# Shaping a nanobody against an actinomycete acyl carrier protein

A tyrosine at the end of a helix marks this site on the target, with the first two binding loops of a nanobody gathered around its ring. The target is an actinomycete protein annotated as acetyl-CoA carboxylase, biotin carboxylase subunit/minimal PKS acyl carrier protein, and the sequence may be one domain of it.

Target sequence: MRFTIDDLMQLLVSKVGLPSDMRTQDPGKTFGDLGLDSLAFLQLQSELQEAYGFELPDDRPLAFSVGDMTAAINERLSRDEEPAA

Starting nanobody: EVQLVESGGGLVQPGGSLRLSCAASGRLRGIAALAWFRQAPGQEREFVAGIDRLTDKTLYADSVRGRFTNSRDNSKNTLYLQMNSLRAEDTAVYYCAATSARYLSYSVNADAVDYWGQGTLVTVSS

Backbone model:
């Protein structure tokens, strides 16, 4: 596994505004359960675009669990491992 | 479109310390990681240390873990490698590298590097 829940927590604390005492290792916690709002999700998208060059699905951002966010990031990372044709 | 310029190499005695710098410029959007590689005479380039630009997570080759510290200056797009407890085996040309390969995991492959610097020589000799 390349990108972990701990990696996500570090990103959220350092760049998105999550208080450090709200860190979790529970994959079932949602973005909204962490007390983050839609503007925080847009900030997360901006950070992903800047470093990794992609965005996550955004149809229900506050219901997105940290486990599913981590899995979505990993899926995009594996999709982008192959050279462009 | 990415330029990497290393500096800070030189001659140092065993047990000594040296700090390398890499100034990164150009279009860094989509560059997922910055890293140091090194190449000793007659050897292939080997990964030394890397830092993920999103998480700031660092990864080290086993041979340098505990002795080298990778860090970066957020405001200057500068990557640093602090090298302590240097040994003769650390003698090499050190290269700064940038990659859009979006995985920083248990290994970083030189074949996935998109941009290389020119290198800076570190010589550890008594």
């Amino acid at each position: 596994m390349r990108f972990t829940i701990d990696d996500l927590m570090q990103l959220l604390v350092s760049k998105v505004g999550l208080p450090s005492d709200m860190r979790t290792q529970d994959p079932g916690k949602t973005f909204g359960d962490l007390g983050l709002d839609s503007l925080a999700f847009l900030q997360l998208q901006s950070e992903l675009q800047e470093a990794y060059g992609f965005e996550l699905p955004d149809d229900r951002p506050l219901a997105f669990s940290v486990g599913d966010m981590t899995a979505a990031i990993n899926e995009r990372l594996s999709r982008d491992e192959e050279p462009a044709a | 479109e990415v330029q990497l310029v290393e500096s800070g190499g030189g001659l140092v005695q065993p047990g000594g310390s040296l700090r390398l710098s890499c100034a990164a410029s150009g279009r860094l959007r989509g560059i997922a990681a910055l890293a140091w590689f090194r190449q000793a005479p007659g050897q292939e380039r080997e990964f030394v240390a890397g830092i993920d630009r999103l998480t700031d997570k660092t990864l080290y080759a086993d041979s340098v873990r505990g002795r080298f510290t990778n860090s970066r200056d957020n405001s200057k797009n500068t990557l640093y490698l602090q090298m302590n407890s240097l040994r003769a085996e650390d003698t090499a040309v050190y290269y700064c590298a940038a990659t859009s390969a979006r995985y920083l995991s248990y290994s970083v492959n030189a074949d996935a590097v998109d941009y290389w610097g020119q290198g800076t020589l570190v010589t550890v000799s008594s």

All structures and changes in binding here come from computation, not from experiment. Numbering runs sequentially along each chain rather than following an antibody scheme. Every edit is made to the nanobody, in the best design so far, called the current lead.

## Design 1

Q: What comes of changing threonine 55 to isoleucine in CDR2?

A: The design ranks higher and becomes the current lead. Thr55 rests against the target's Phe3 and Asp7 and makes a backbone hydrogen bond to Gln10. Ile55 loses that bond but keeps the packing and reaches Leu11. A larger nonpolar side chain probably suits this partly hydrophobic patch.

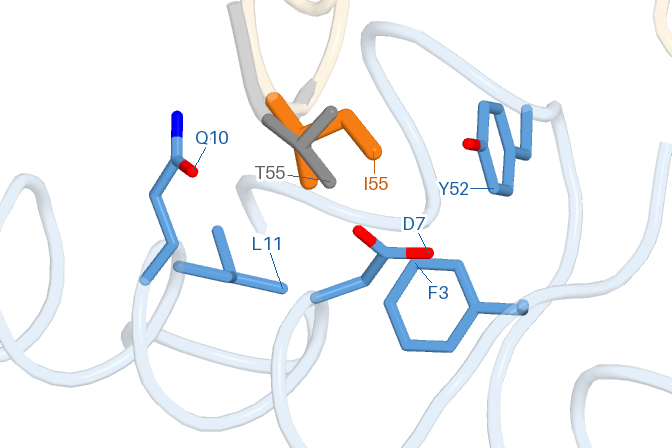
Threonine 55 to isoleucine, with the old side chain gray, the new one orange, and target residues Phe3, Asp7, Gln10, Leu11 and Tyr52 blue. In every panel, a dashed line is a polar contact in that particular model; some don't hold up in repeat predictions, and the text doesn't count them.

## Design 2

Q: How do two CDR3 edits, alanine 101 to isoleucine and alanine 112 to glutamate, fare together?

A: They rank far higher, and both are carried forward. Ala101 touched the target's Tyr52 and Ala112 had no steady partner; neither replacement has one. The pose shifts, however, and the binder's Arg102 now lies against the target's Tyr52 and Phe54 and hydrogen-bonds to the Tyr52 backbone. The benefit may be indirect, and neither edit can be credited alone.

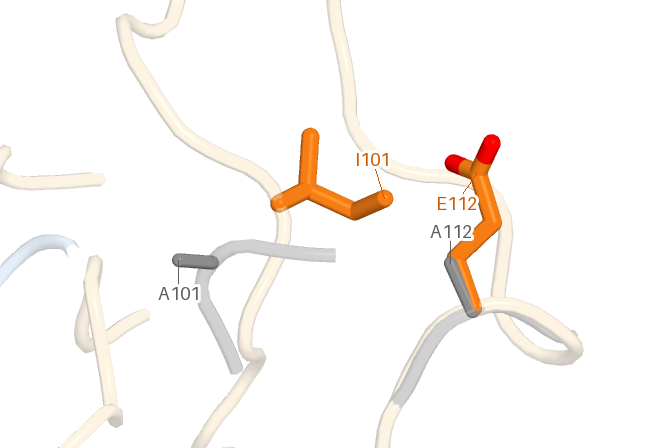
Alanine 101 to isoleucine and alanine 112 to glutamate, with the old binder laid onto the new pose.

## Design 3

Q: What follows from serine 105 to aspartate in CDR3?

A: This design ranks better and takes over as the current lead. Ser105 had no stable contact, whereas Asp105 forms salt bridges with the target's Arg2 and Arg79. Elsewhere, binder Asp56 pairs with target Lys15, and binder Tyr106 bonds to the target's Asp80 backbone. Ile101 and Glu112 also meet the target's Arg79 in this lead, so the new charge may help settle CDR3.

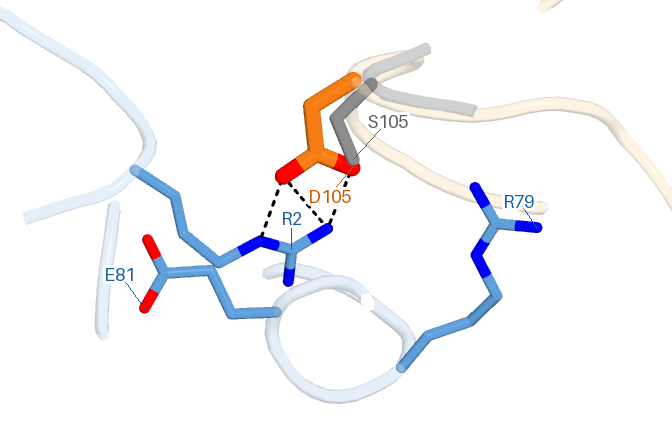
Serine 105 to aspartate, with target Arg2, Arg79 and Glu81.

## Design 4

Q: Where does isoleucine 31 to phenylalanine in CDR1, with isoleucine 101 to glutamate in CDR3, place the design?

A: It ranks far lower. Position 31 only grazes the target before and after. Ile101 sat against the target's Ser78 and Arg79, while Glu101 merely brushes Arg79, and CDR2 loses contacts with target Lys15 and Leu48. A nearby opposite charge does not guarantee a salt bridge, though either edit could be responsible.

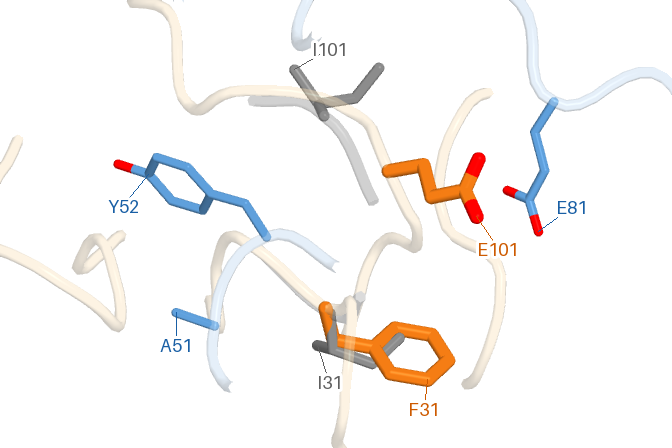
Isoleucine 101 to glutamate and isoleucine 31 to phenylalanine near target Ala51, Tyr52 and Glu81, with the old binder laid onto the new pose.

## Design 5

Q: What about arginine 29 to glycine in CDR1, plus aspartate 52 to serine in CDR2?

A: The pair ranks far worse. In the current lead, Arg29 hydrogen-bonds to the target's Gln49, and the binder's Asp52 to the target's Tyr52. Smaller residues may fall short of these partners, but the variant has no reliable pose to confirm it.

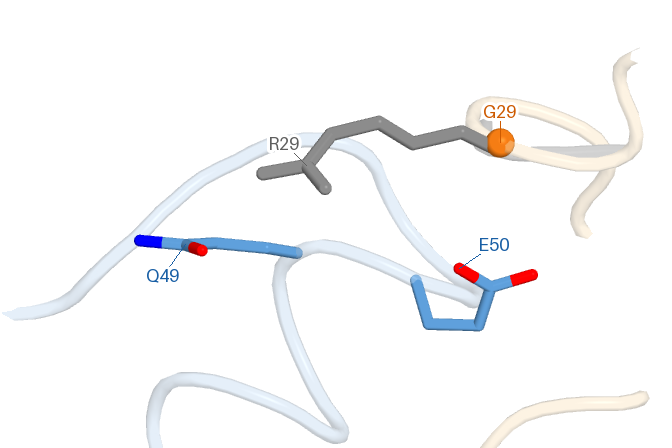
Arginine 29 to glycine near target Gln49 and Glu50, with the variant laid onto the earlier pose.

## Design 6

Q: How does the design respond to aspartate 56 to proline in CDR2 and valine 108 to alanine in CDR3?

A: It ranks much lower, and its placement on the target is uncertain. Asp56 formed a salt bridge with the target's Lys15, while Val108 only skimmed the target's Arg79. Proline removes the charge and constrains the backbone, a plausible cost, although the edits are not separated.

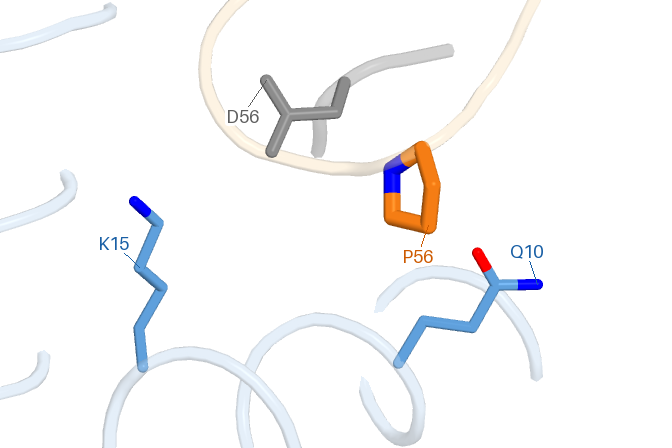
Aspartate 56 to proline, with target Gln10 and Lys15.

## Design 7

Q: What is the effect of arginine 102 to glycine with glutamate 112 to alanine, both in CDR3?

A: The result ranks far worse. Arg102 lay across the target's Tyr52, Phe54 and Leu77 and hydrogen-bonded to Tyr52, Arg76 and Ser78; glycine keeps only a faint touch on Leu77. Ala112 gives up the salt bridge from Glu112 to the target's Arg79. Both losses may contribute.

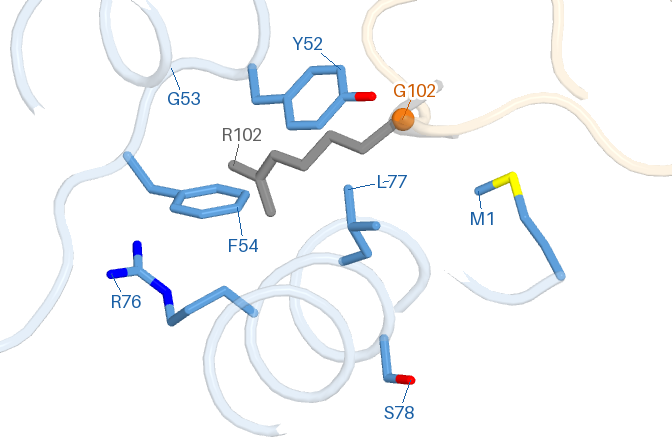
Arginine 102 to glycine, with target residues including Tyr52, Phe54, Arg76, Leu77 and Ser78.

## Design 8

Q: How do arginine 102 to proline and tyrosine 106 to glycine play out in CDR3?

A: Together they rank far lower. Pro102 still meets the target's Tyr52 and Leu77 but makes none of arginine's hydrogen bonds. Gly106 loses the tyrosine's hold on the target loop from Arg79 to Glu82. The pose shifts, and new packing of binder Leu104 against target Arg2 and Phe3 apparently cannot compensate.

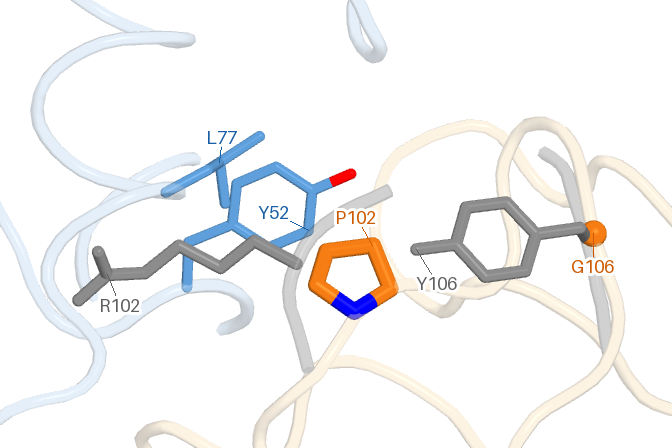
Arginine 102 to proline and tyrosine 106 to glycine near target Tyr52 and Leu77, with the old binder laid onto the new pose.

## Design 9

Q: What happens with arginine 29 to phenylalanine in CDR1 and isoleucine 101 to leucine in CDR3?

A: The design ranks much worse. Phe29 leans on the target's Gln49 and Glu50 but loses the hydrogen bond to Gln49. Leu101 leaves the target's Ser78 and Arg79 and hardly reaches Asp80. CDR2 also loses backbone bonds to target Lys15, so the disturbance spreads beyond the edited loops.

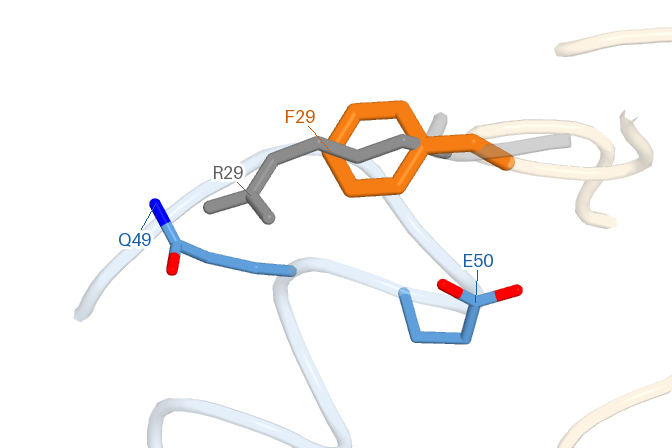
Arginine 29 to phenylalanine, with target Gln49 and Glu50.

## Design 10

Q: How does glycine 30 to isoleucine in CDR1 compare with the current lead?

A: It ranks far lower and yields no trustworthy pose. Gly30 bonds backbone to backbone with the target's Glu50. Such a close approach may leave no room for a branched side chain, or may need a backbone shape that glycine adopts more easily.

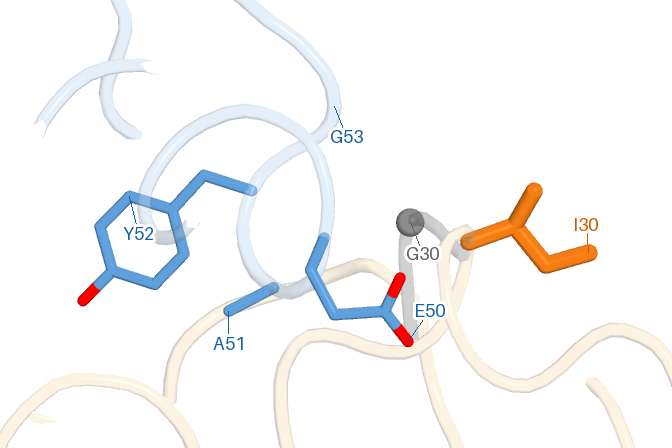
Glycine 30 to isoleucine near target Glu50 through Gly53, with the variant laid onto the earlier pose.

## Design 11

Q: What does isoleucine 101 to methionine do in CDR3?

A: This edit ranks far worse. The side chain moves from the target's Ser78 and Arg79 to Asp80 and Glu81, and its binder neighbour Arg102 loses a backbone bond to Ser78. Isoleucine's branching next to the backbone may brace the loop, which would also fit the alanine, glutamate and leucine designs.

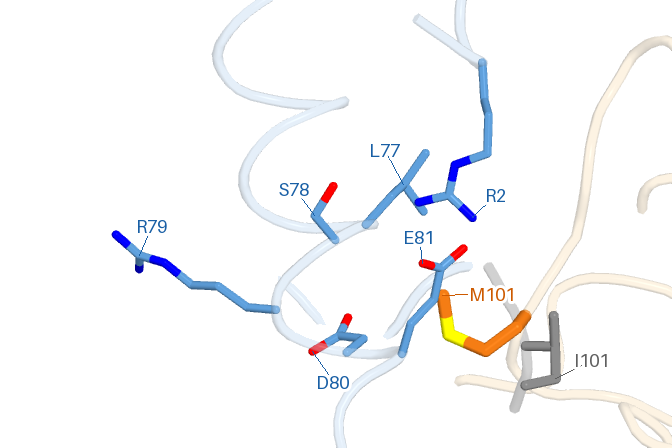
Isoleucine 101 to methionine, with target Arg2 and Leu77 through Glu81.

## Design 12

Q: Where does tyrosine 106 to aspartate in CDR3 leave the design?

A: It ranks lower. Tyr106 lay along the target's Arg79, Glu81 and Glu82 and bonded to the Asp80 backbone, while Asp106 finds no lasting partner. Binder Arg102 gains a salt bridge with target Asp80, but a short acid seems a poor substitute for a broad ring beside this acidic stretch.

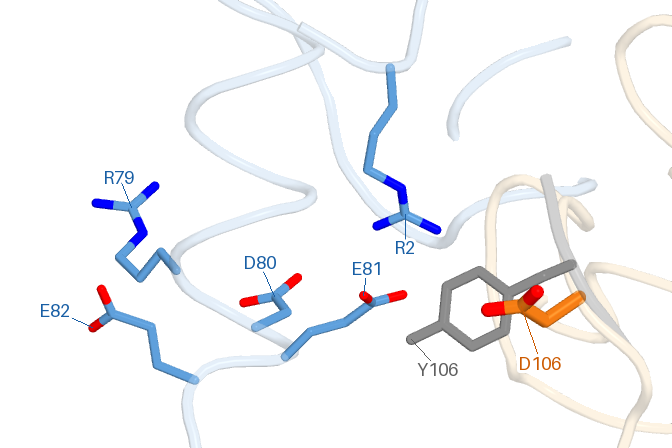
Tyrosine 106 to aspartate, with target Arg2 and Arg79 through Glu82.

## Design 13

Q: How does arginine 29 to phenylalanine in CDR1 fare by itself?

A: Alone, it ranks far lower. The ring touches the target's Gln49 and Glu50 without arginine's hydrogen bond, and CDR2 loses contacts with target Lys15 and Leu48. This edit is therefore enough for a large drop without the leucine of Design 9.

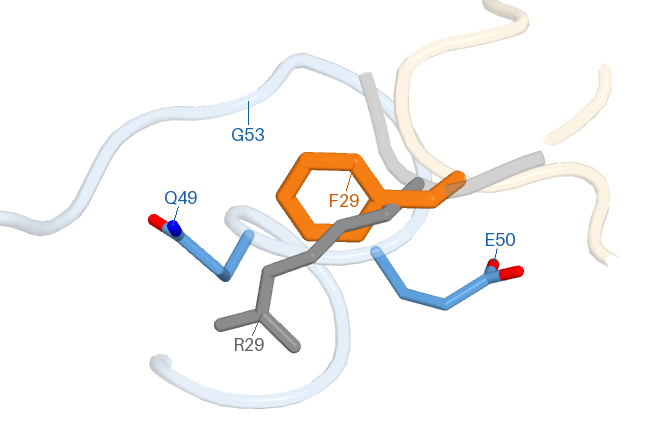
Arginine 29 to phenylalanine, with target Gln49, Glu50 and Gly53.

## Design 14

Q: What results from aspartate 52 to tyrosine and leucine 54 to tyrosine in CDR2?

A: The combination ranks far worse, with no dependable pose. The binder's Asp52 bonded to the target's Tyr52, and Leu54 nestled among the target's Leu11, Glu47, Leu48, Ala51 and Tyr52. Two bulky rings probably crowd this pocket, though their separate effects are unknown.

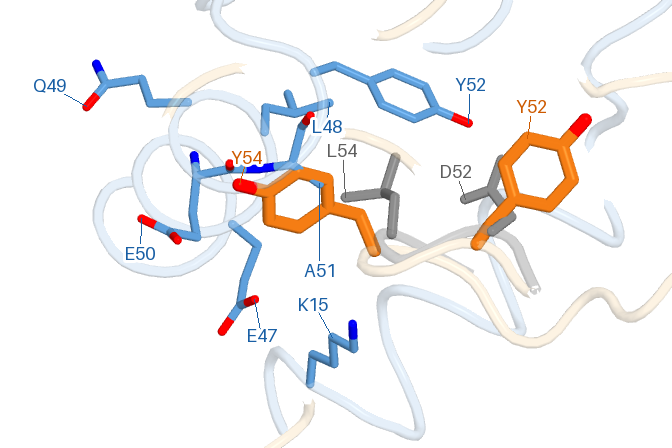
Leucine 54 to tyrosine and aspartate 52 to tyrosine near target Lys15 and Glu47 through Tyr52, with the variant laid onto the earlier pose.

## Design 15

Q: What about glycine 30 to leucine in CDR1 alongside aspartate 52 to tyrosine in CDR2?

A: This design ranks much lower and cannot be placed with confidence. Both edits add bulk where the current lead makes hydrogen bonds, to the target's Glu50 backbone and its Tyr52. Crowding at either position is a reasonable inference.

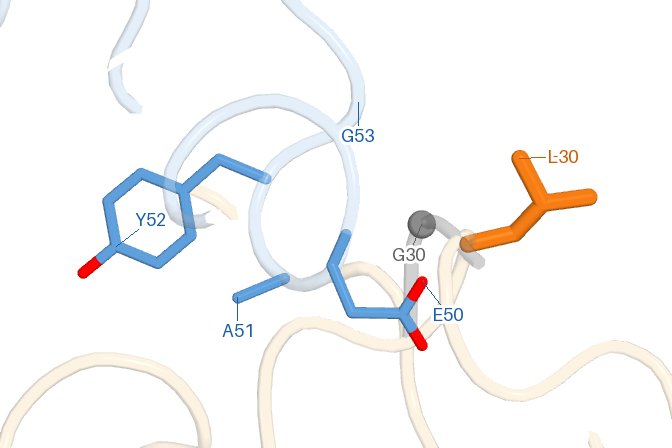
Glycine 30 to leucine near target Glu50 through Gly53, with the variant laid onto the earlier pose.

## Design 16

Q: How does serine 107 to aspartate in CDR3 affect the ranking?

A: The design ranks worse. Ser107 made a backbone hydrogen bond to the target's Arg79, but Asp107 holds no steady contact, and binder Ile101 slips off target Ser78 and Arg79. Since the lost bond involves the backbone, the edit may act by altering how the loop sits.

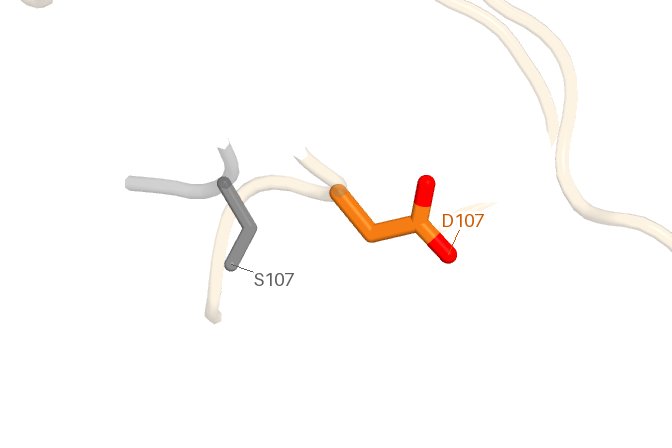
Serine 107 to aspartate, with no target residue near enough to draw.

## Design 17

Q: What comes of arginine 29 to tyrosine in CDR1?

A: It ranks far lower. Tyr29 keeps a hydrogen bond to the target's Gln49 and adds packing on Glu50, yet the pose shifts and CDR2 loses contacts with target Lys15 and Leu48. That bond alone seems insufficient; arginine's charge or flexibility may be what glycine, phenylalanine and tyrosine fail to replace.

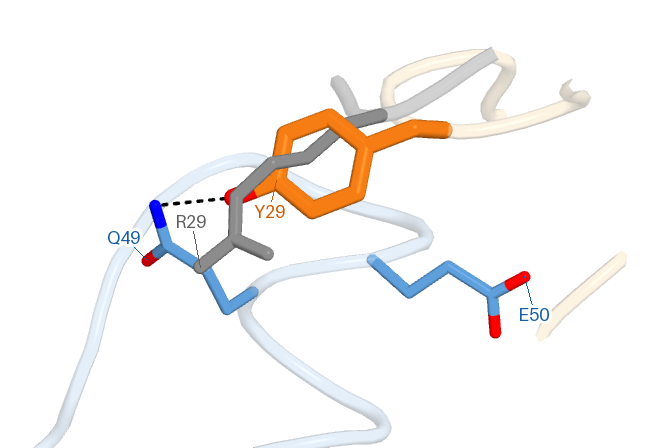
Arginine 29 to tyrosine, with target Gln49 and Glu50.

## What this target wants from a binder

Design 3 is the best overall, ranking far higher than the start with a confidently predicted interface. It carries threonine 55 to isoleucine, alanine 101 to isoleucine, serine 105 to aspartate and alanine 112 to glutamate.

Final sequence: EVQLVESGGGLVQPGGSLRLSCAASGRLRGIAALAWFRQAPGQEREFVAGIDRLIDKTLYADSVRGRFTNSRDNSKNTLYLQMNSLRAEDTAVYYCAATSIRYLDYSVNADEVDYWGQGTLVTVSS

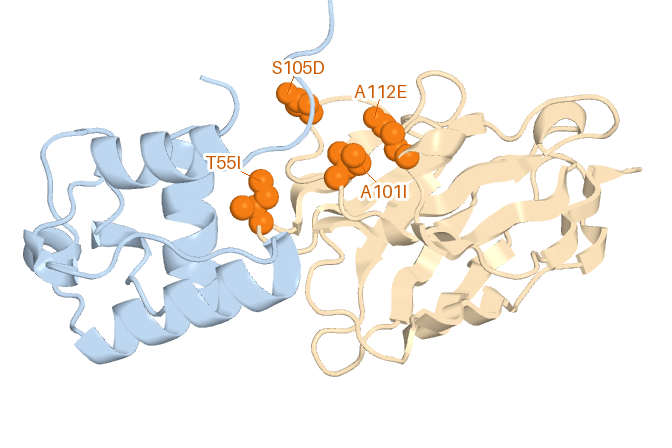
The whole final complex, with the target pale blue, the binder pale orange, and side chains that differ from the start as orange spheres.

Against the target's helices, the predictions favor a binder with arginine at 29, glycine at 30 and nonpolar isoleucine at 55. They also favor keeping Asp52, Leu54 and Asp56, which engage the target's Tyr52, the adjoining pocket and Lys15, although these three are edited only in pairs.

Along the target's C-terminal loop, the favored CDR3 has branched isoleucine at 101, arginine at 102 for packing and hydrogen bonds, tyrosine at 106 and serine at 107. An acid at 105 bridges the target's Arg2 and Arg79, and another at 112 also pairs with Arg79.

The predictions disfavor aromatic rings at binder position 29, added bulk at 30 or at 52 and 54 together, and stripping away the side chains at 102 and 106. Negative charge needs exact placement: aspartate ranks higher at 105, where it reaches the target's arginines, and lower at 106 or 107, where it finds no partner.